Mutating a nanobody against RuvA

The target is the Holliday junction branch migration subunit RuvA from Candidatus Atelocyanobacterium thalassa: MIHYLKGKFVEIVNNTKNRIILVMEVNQIGYELQITSKLAKKISDRKSDQIKVFIHMQIREDCQILYGFIDKLEQEIFRQLVNITGIGAQLSITLLNTLGSEELIKAVCSGDIKTLSKSPGVGKKTAERIILELNSKLLKLMELFEIKAESSFCISSEGILEDIQLTLLSLGYSHKEVNLATTYLQNNKFLLKKIDIEELLRVAITWLSNNSY

The starting binder is a 126-residue nanobody: QVQLQESGGGLVQAGGSLRLSCAASGGFVSRMAMAWFRQAPGKAREFAAGIEAYDDNTDYEDSVKGRFTISRDNAKNTMYLQMNSLKPEDTAVYYCAADRDAVFVELPLEENYDYWGKGTQVTVSS

Here is the predicted structure of the unmutated complex.
Amino acid sequence: MIHYLKGKFVEIVNNTKNRIILVMEVNQIGYELQITSKLAKKISDRKSDQIKVFIHMQIREDCQILYGFIDKLEQEIFRQLVNITGIGAQLSITLLNTLGSEELIKAVCSGDIKTLSKSPGVGKKTAERIILELNSKLLKLMELFEIKAESSFCISSEGILEDIQLTLLSLGYSHKEVNLATTYLQNNKFLLKKIDIEELLRVAITWLSNNSY
Amino acid sequence: QVQLQESGGGLVQAGGSLRLSCAASGGFVSRMAMAWFRQAPGKAREFAAGIEAYDDNTDYEDSVKGRFTISRDNAKNTMYLQMNSLKPEDTAVYYCAADRDAVFVELPLEENYDYWGKGTQVTVSS
């Protein structure tokens, strides 16, 4: 598989479908790549003709499509996105163009549907699928690429449950009530992925109110 | 956004060795193309050594090849220039430079680097 190409810049062409096409020459061969807007801007801002572009090759029965990225992080995020059912190469490029690599990772890790939905073609259901499918994979990428996660955006579910327990106890709930509420939250793992502790407390308190007796 | 701070300069006798450090913040040395440039008194700033992003591929100006070694320590987020067999001609202010996006492979091109340190003086006495 082609991991990167080093060669000479030839041209950048925008087509009518908002696709940015780079042509670069490597060993007398002209390669055509669809690229991100960040890569296109970087190339356009510089006078140097010699470039390195990270590649994803999509192989189909009748063609090969090359996608080009500014760095390894952008390349790997793209590879994770295109593996999600219902998310193709064009939507993945749109996500990267709209958010960039770091904001995209932070939004996925924190469950930030609003930020993901800023990308054209990404509605609430698509954003939820991205968060569900990629959360653990992008946490691994953050570790591999040494991206520091903000603790407020990537709090582990174990820590969240402990904070909820302590808060409910301080509000005067019994240990029995606290155990029932945290068991309810544990059985509803979708709630734990929201990472908003105040909302989780509200859900727990409401549930206890409805299930007293 | 990226900030670079050089250290390790000073006075050294000819034939001696010195190691320059470039500590980075706001970016990771493993993901940036980085280089050392130097400026002797009354001369233009010139390339000394460079290292590619994500790779250990390096380039050196001919007069320092075999004597200087560029490297990085990802854990400390720091780039180094090990300078051995120093000559009076190596006397210069040494600057650390970085290209955060790492798209361009021509390491000697000064215009490829967006971020610069303030420089550290190296003086080699005979």

All structures and binding effects here are computed predictions, not experimental measurements. Numbering is sequential along each chain, without an antibody scheme.

The site mixes lysines with hydrophobic patches. In the binder's CDR3 loop, Asp99, Asp101 and Asp114 form salt bridges with target Lys42. Binder Val103 and Phe104 lie against target Lys42 and Ile51, while binder Val103 and Val105 make backbone hydrogen bonds to the target strand running from Gln50 to Lys52. CDR2 meets target Lys6, Lys52, Phe54 and Lys72, and CDR1 reaches target Phe145 and Glu146. Every mutation is in the binder and is made on the current lead, initially the starting design.

1. Does the nanobody bind better with tyrosine 54 to tryptophan, tyrosine 113 to isoleucine and aspartate 114 to valine? Prediction: No, worse. In the current lead, CDR2's Tyr54 rests against target Phe54 and Lys72, while in CDR3 Tyr113 grazes target Arg46 and Asp114 pairs with target Lys42. The variant cannot be placed reliably on the target, and no single mutation can be blamed.

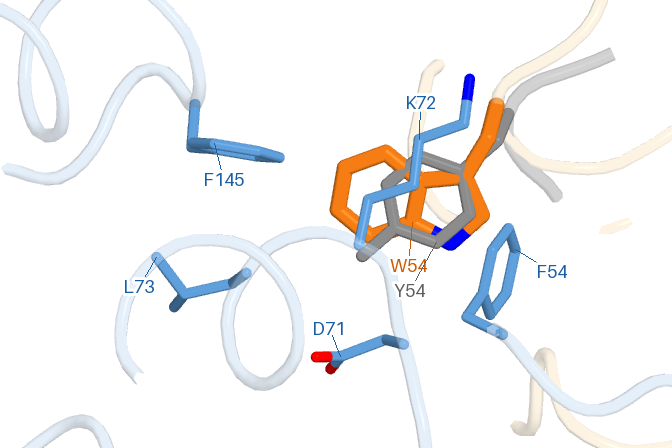
Tyrosine 54 to tryptophan near target Phe54 and Lys72, with the old side chain gray, the new one orange and target residues blue. Throughout, dashed lines are the polar contacts of just the one model drawn; some don't hold up in repeat predictions, and the text doesn't count them.

2. Does the variant with aspartate 99 to glutamate and aspartate 114 to asparagine retain, exceed or fall short of the current lead's binding? Prediction: It falls short. Both CDR3 aspartates form salt bridges with target Lys42. Lengthening one while neutralizing the other may disturb that cluster, though there is no dependable model of the complex to show it.

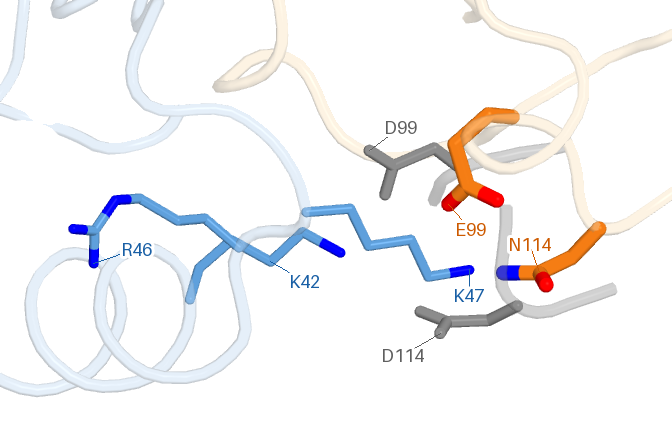
Aspartate 99 to glutamate and aspartate 114 to asparagine, with target Lys42, Arg46 and Lys47.

3. Is the alanine 102 to glycine variant a weaker or stronger partner for RuvA? Prediction: Much stronger, it appears. Ala102 in CDR3 has no consistent target contact, and Gly102 only brushes target Lys52. Elsewhere, binder Phe28 gains contact with target Phe145, binder Ala53 a backbone hydrogen bond to target Lys52, and binder Asp55 a salt bridge with target Lys6. Binder Asn112 loses its backbone hydrogen bond to target Arg46. Glycine's small size and backbone freedom may let the loops settle more favorably. This variant becomes the current lead.

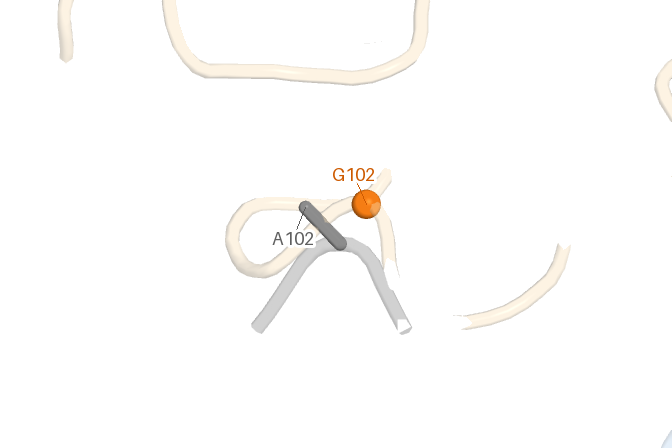
Alanine 102 to glycine, with no target residue close enough to draw.

4. Does the nanobody bind better with aspartate 99 to phenylalanine? Prediction: No, far worse. A bulky, uncharged ring cannot replace Asp99's salt bridge with target Lys42, which may be why no credible bound arrangement emerges.

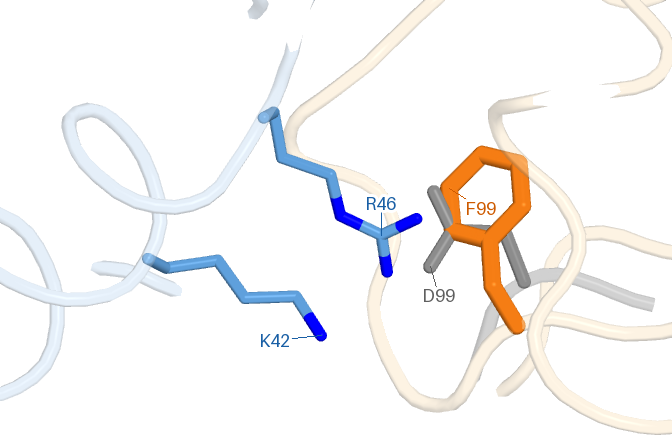
Aspartate 99 to phenylalanine, with target Lys42 and Arg46.

5. Does the tyrosine 54 to lysine variant retain, exceed or fall short of the current lead's binding? Prediction: It falls far short. Tyr54 lies against target Phe54 and Lys72, whereas the variant's placement is uncertain. Lysine plausibly sacrifices aromatic packing while bringing positive charge near the target's own lysines.

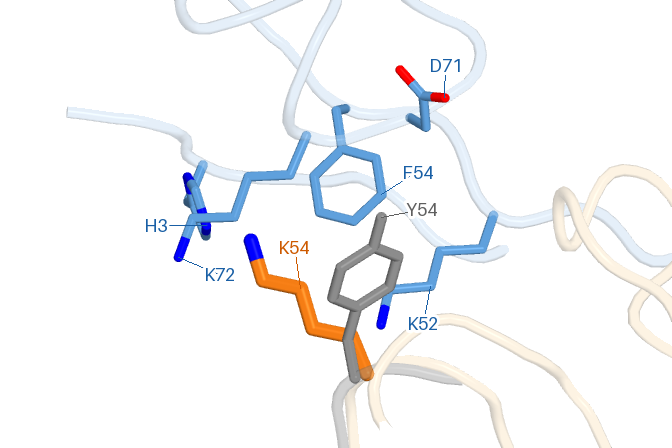
Tyrosine 54 to lysine, laid onto the earlier design's pose, near target Lys52, Phe54 and Lys72.

6. Is the phenylalanine 104 to leucine variant a weaker or stronger partner? Prediction: Much weaker, it appears. In the current lead, Phe104 of CDR3 nestles among target Lys42, Ile43, Ser48 and Ile51. Leucine yields no trustworthy complex, suggesting that hydrophobicity is insufficient without the ring's size and flat shape.

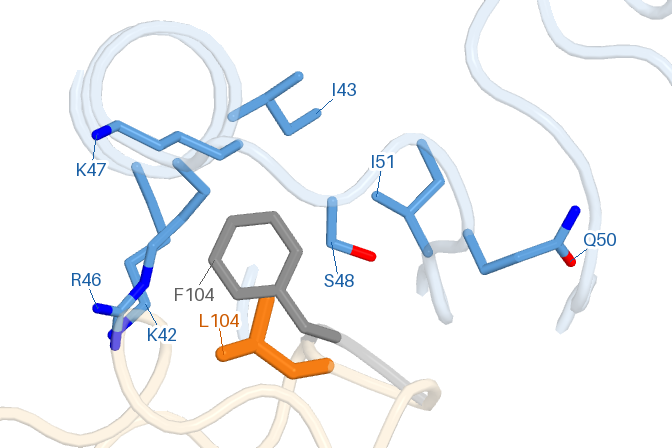
Phenylalanine 104 to leucine, among target Lys42, Ile43, Ser48 and Ile51.

7. Does the nanobody bind better with phenylalanine 104 to valine and glutamate 111 to tyrosine? Prediction: No, far worse. The variant has no well-defined position on the target. Glu111, also in CDR3, only skims target Lys47, so losing the well-packed Phe104 is the likelier cause, although this pair cannot separate the effects.

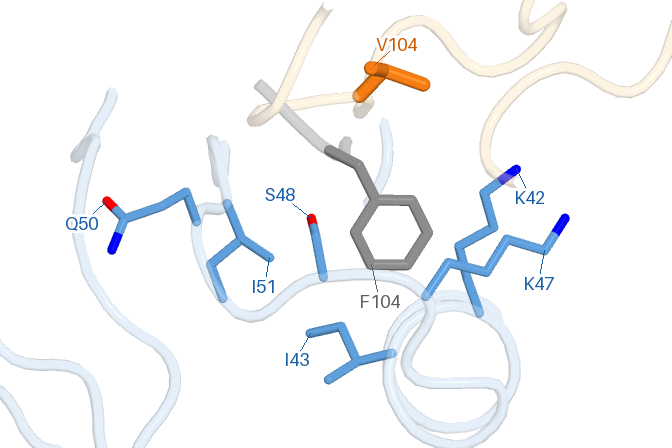
Phenylalanine 104 to valine, laid onto the earlier design's pose, near target Lys42, Ile43 and Ile51.

8. With glutamate 111 to tyrosine alone, does the variant retain, exceed or fall short of the current lead's binding? Prediction: It retains it. Tyr111 turns a marginal touch into packing against target Lys47 and Ser48, and its backbone hydrogen-bonds to target Arg46. However, binder Phe28 loses target Phe145, and binder Ala53 loses its bond to target Lys52. Gains and losses may cancel, and the mutation is not kept.

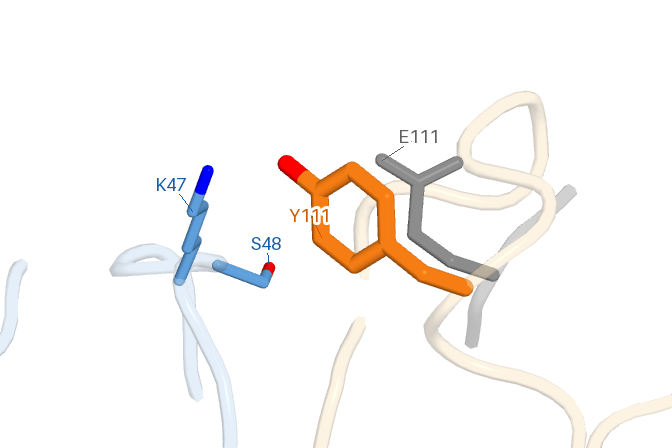
Glutamate 111 to tyrosine, beside target Lys47 and Ser48.

9. Is the aspartate 114 to asparagine variant a weaker or stronger partner? Prediction: Apparently neither. Salt bridges with target Lys42 and Lys47 give way to a hydrogen bond with Lys47, and binder Ala53 loses its bond to target Lys52. This charge seems dispensable here, perhaps because binder Asp99 and Asp101 remain near target Lys42. The current lead keeps Asp114.

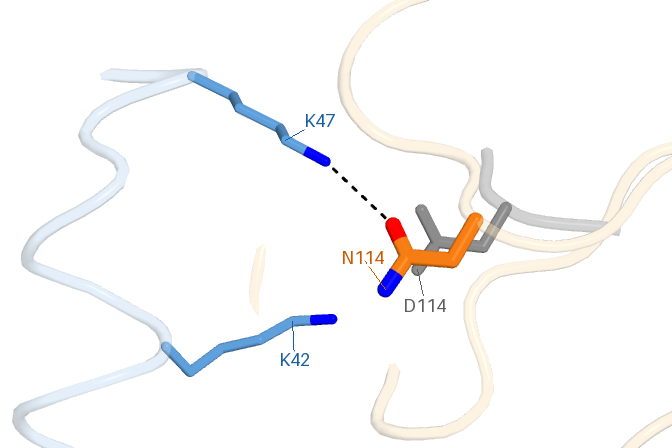
Aspartate 114 to asparagine, with target Lys42 and Lys47.

10. Does the nanobody bind better with glycine 102 to arginine? Prediction: No, far worse. Gly102 sits just within reach of target Lys52, and the arginine variant cannot be positioned convincingly. Together with glycine's advantage over alanine, this suggests little room for a side chain, or a backbone shape that suits glycine.

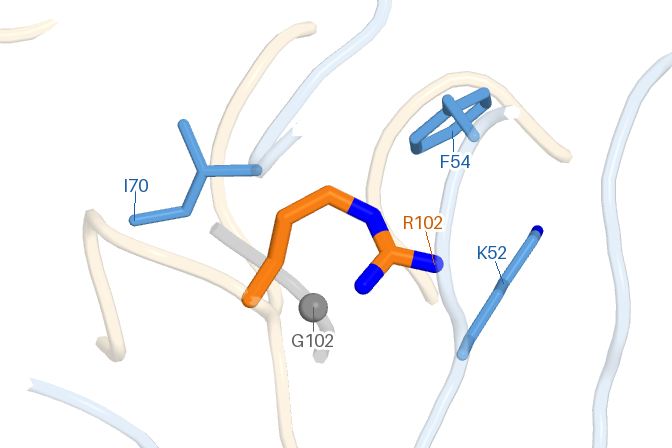
Glycine 102 to arginine, near target Lys52, Phe54 and Ile70.

11. Does the phenylalanine 28 to tryptophan variant retain, exceed or fall short of the current lead's binding? Prediction: It retains it. Phe28 in CDR1 leans on target Phe145 and Glu146, while Trp28 makes no lasting contact. That packing therefore seems to contribute little. The mutation is not carried forward.

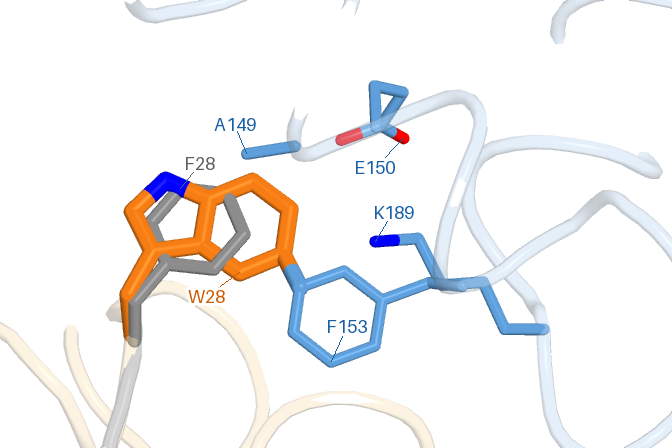
Phenylalanine 28 to tryptophan, with the old binder laid onto the new pose, near target Ala149, Glu150 and Phe153.

12. Does phenylalanine 104 to valine alone make a weaker or stronger partner? Prediction: Much weaker, it appears. As with leucine, no reliable complex results, probably because valine cannot fill the ring's place against target Lys42, Ile43, Ser48 and Ile51. This mutation is enough to account for variant 7.

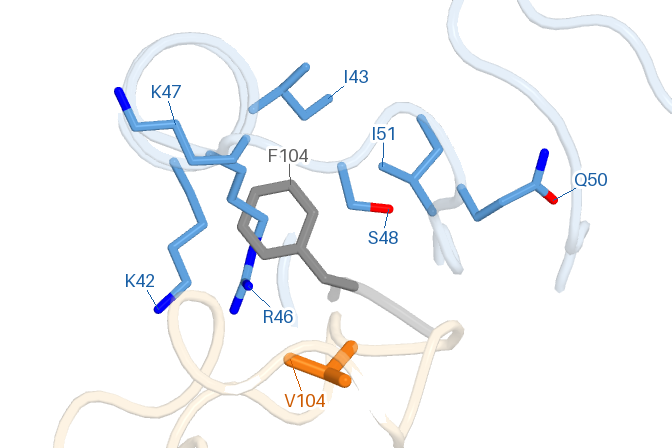
Phenylalanine 104 to valine, among target Lys42, Ile43, Ser48 and Ile51.

13. Does the nanobody bind better with aspartate 99 to glutamate, proline 108 to histidine and leucine 109 to isoleucine? Prediction: Yes, better. Within CDR3, the longer Glu99 keeps the salt bridge with target Lys42 and adds packing against it. Ile109 rests on target Ser48, where Leu109 only grazes Lys47 and Ser48, and neither residue at 108 holds a steady contact. Binder Val103 loses target Ile70, but a potentially repulsive approach between binder Glu106 and target Asp49 also disappears. No mutation can take sole credit, and all three enter the current lead.

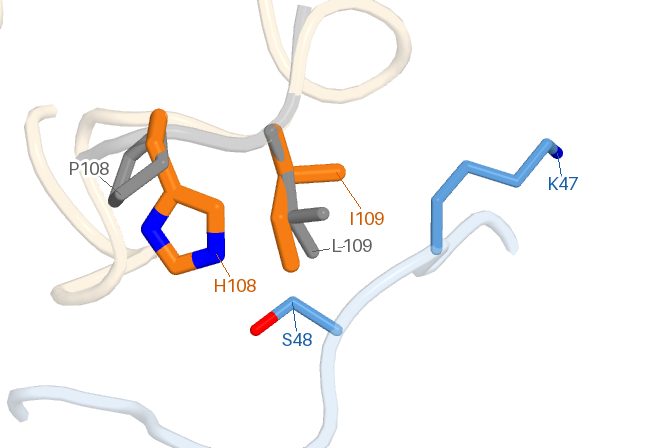
Leucine 109 to isoleucine and proline 108 to histidine, with target Lys47 and Ser48.

14. Does the variant with phenylalanine 28 to histidine and aspartate 101 to tyrosine retain, exceed or fall short of the current lead's binding? Prediction: It exceeds it. His28 replaces packing against target Glu146 with a hydrogen bond. Tyr101 gives up aspartate's packing and salt bridge with target Lys42, keeps contact with target Ile70, and lies against target Asp71 without the former like-charge conflict. Binder Arg31 loses a hydrogen bond to the backbone of target Leu144. Either mutation or both could supply the gain, and both join the current lead.

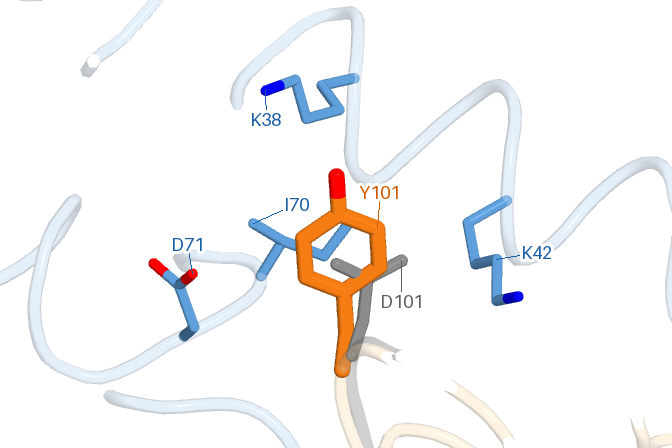
Aspartate 101 to tyrosine, with target Lys38, Lys42, Ile70 and Asp71.

15. Is the tyrosine 101 to lysine variant a weaker or stronger partner? Prediction: Much weaker, it appears. Lys101 still touches target Ile70 and Asp71 and even adds a salt bridge with Asp71, so the contacts do not explain the result. Repulsion from nearby target Lys38 and Lys42 is one possibility. Tyr101 stays.

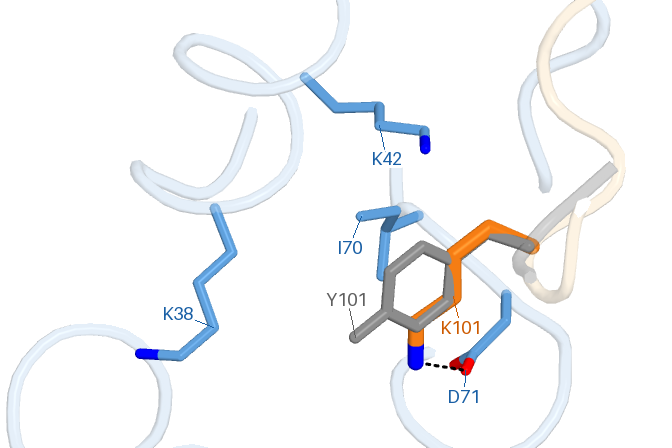
Tyrosine 101 to lysine, with target Lys38, Lys42, Ile70 and Asp71.

The best design overall is variant 14, carrying His28, Glu99, Tyr101, Gly102, His108 and Ile109: QVQLQESGGGLVQAGGSLRLSCAASGGHVSRMAMAWFRQAPGKAREFAAGIEAYDDNTDYEDSVKGRFTISRDNAKNTMYLQMNSLKPEDTAVYYCAAERYGVFVELHIEENYDYWGKGTQVTVSS

Its interface is modelled with confidence, and it is predicted to bind far better than the starting design, even though binder Glu106 again lies near target Asp49.

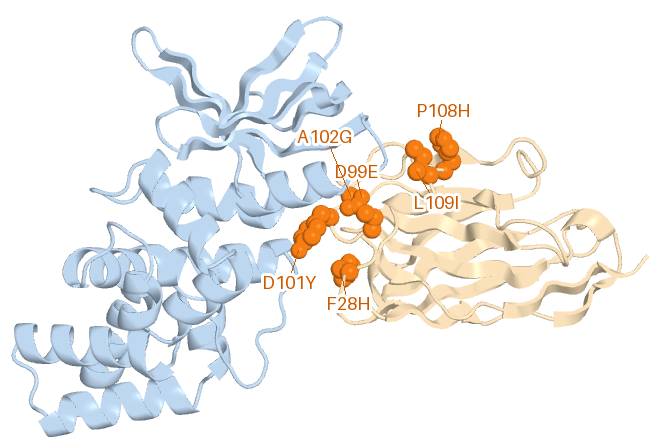
The final complex, with the target pale blue, the binder pale orange and side chains that differ from the start as orange spheres.

The predictions favor an interface centered on CDR3. Binder Val103 and Val105 pair with the target strand, Phe104 sets an aromatic ring against target Lys42 and Ile51, and glycine is preferred at 102. They also favor an acid at binder position 99 facing target Lys42, and tyrosines at 101 and 54, beside target Ile70 and Phe54 respectively. Binder Glu52 and Asp55 complement target Lys6 and Lys52, though neither is varied, while positions 28, 111 and 114 tolerate some change. The models argue against smaller aliphatic residues at 104, phenylalanine at 99, and positive side chains at 54, 101 or 102, even where a new salt bridge can form.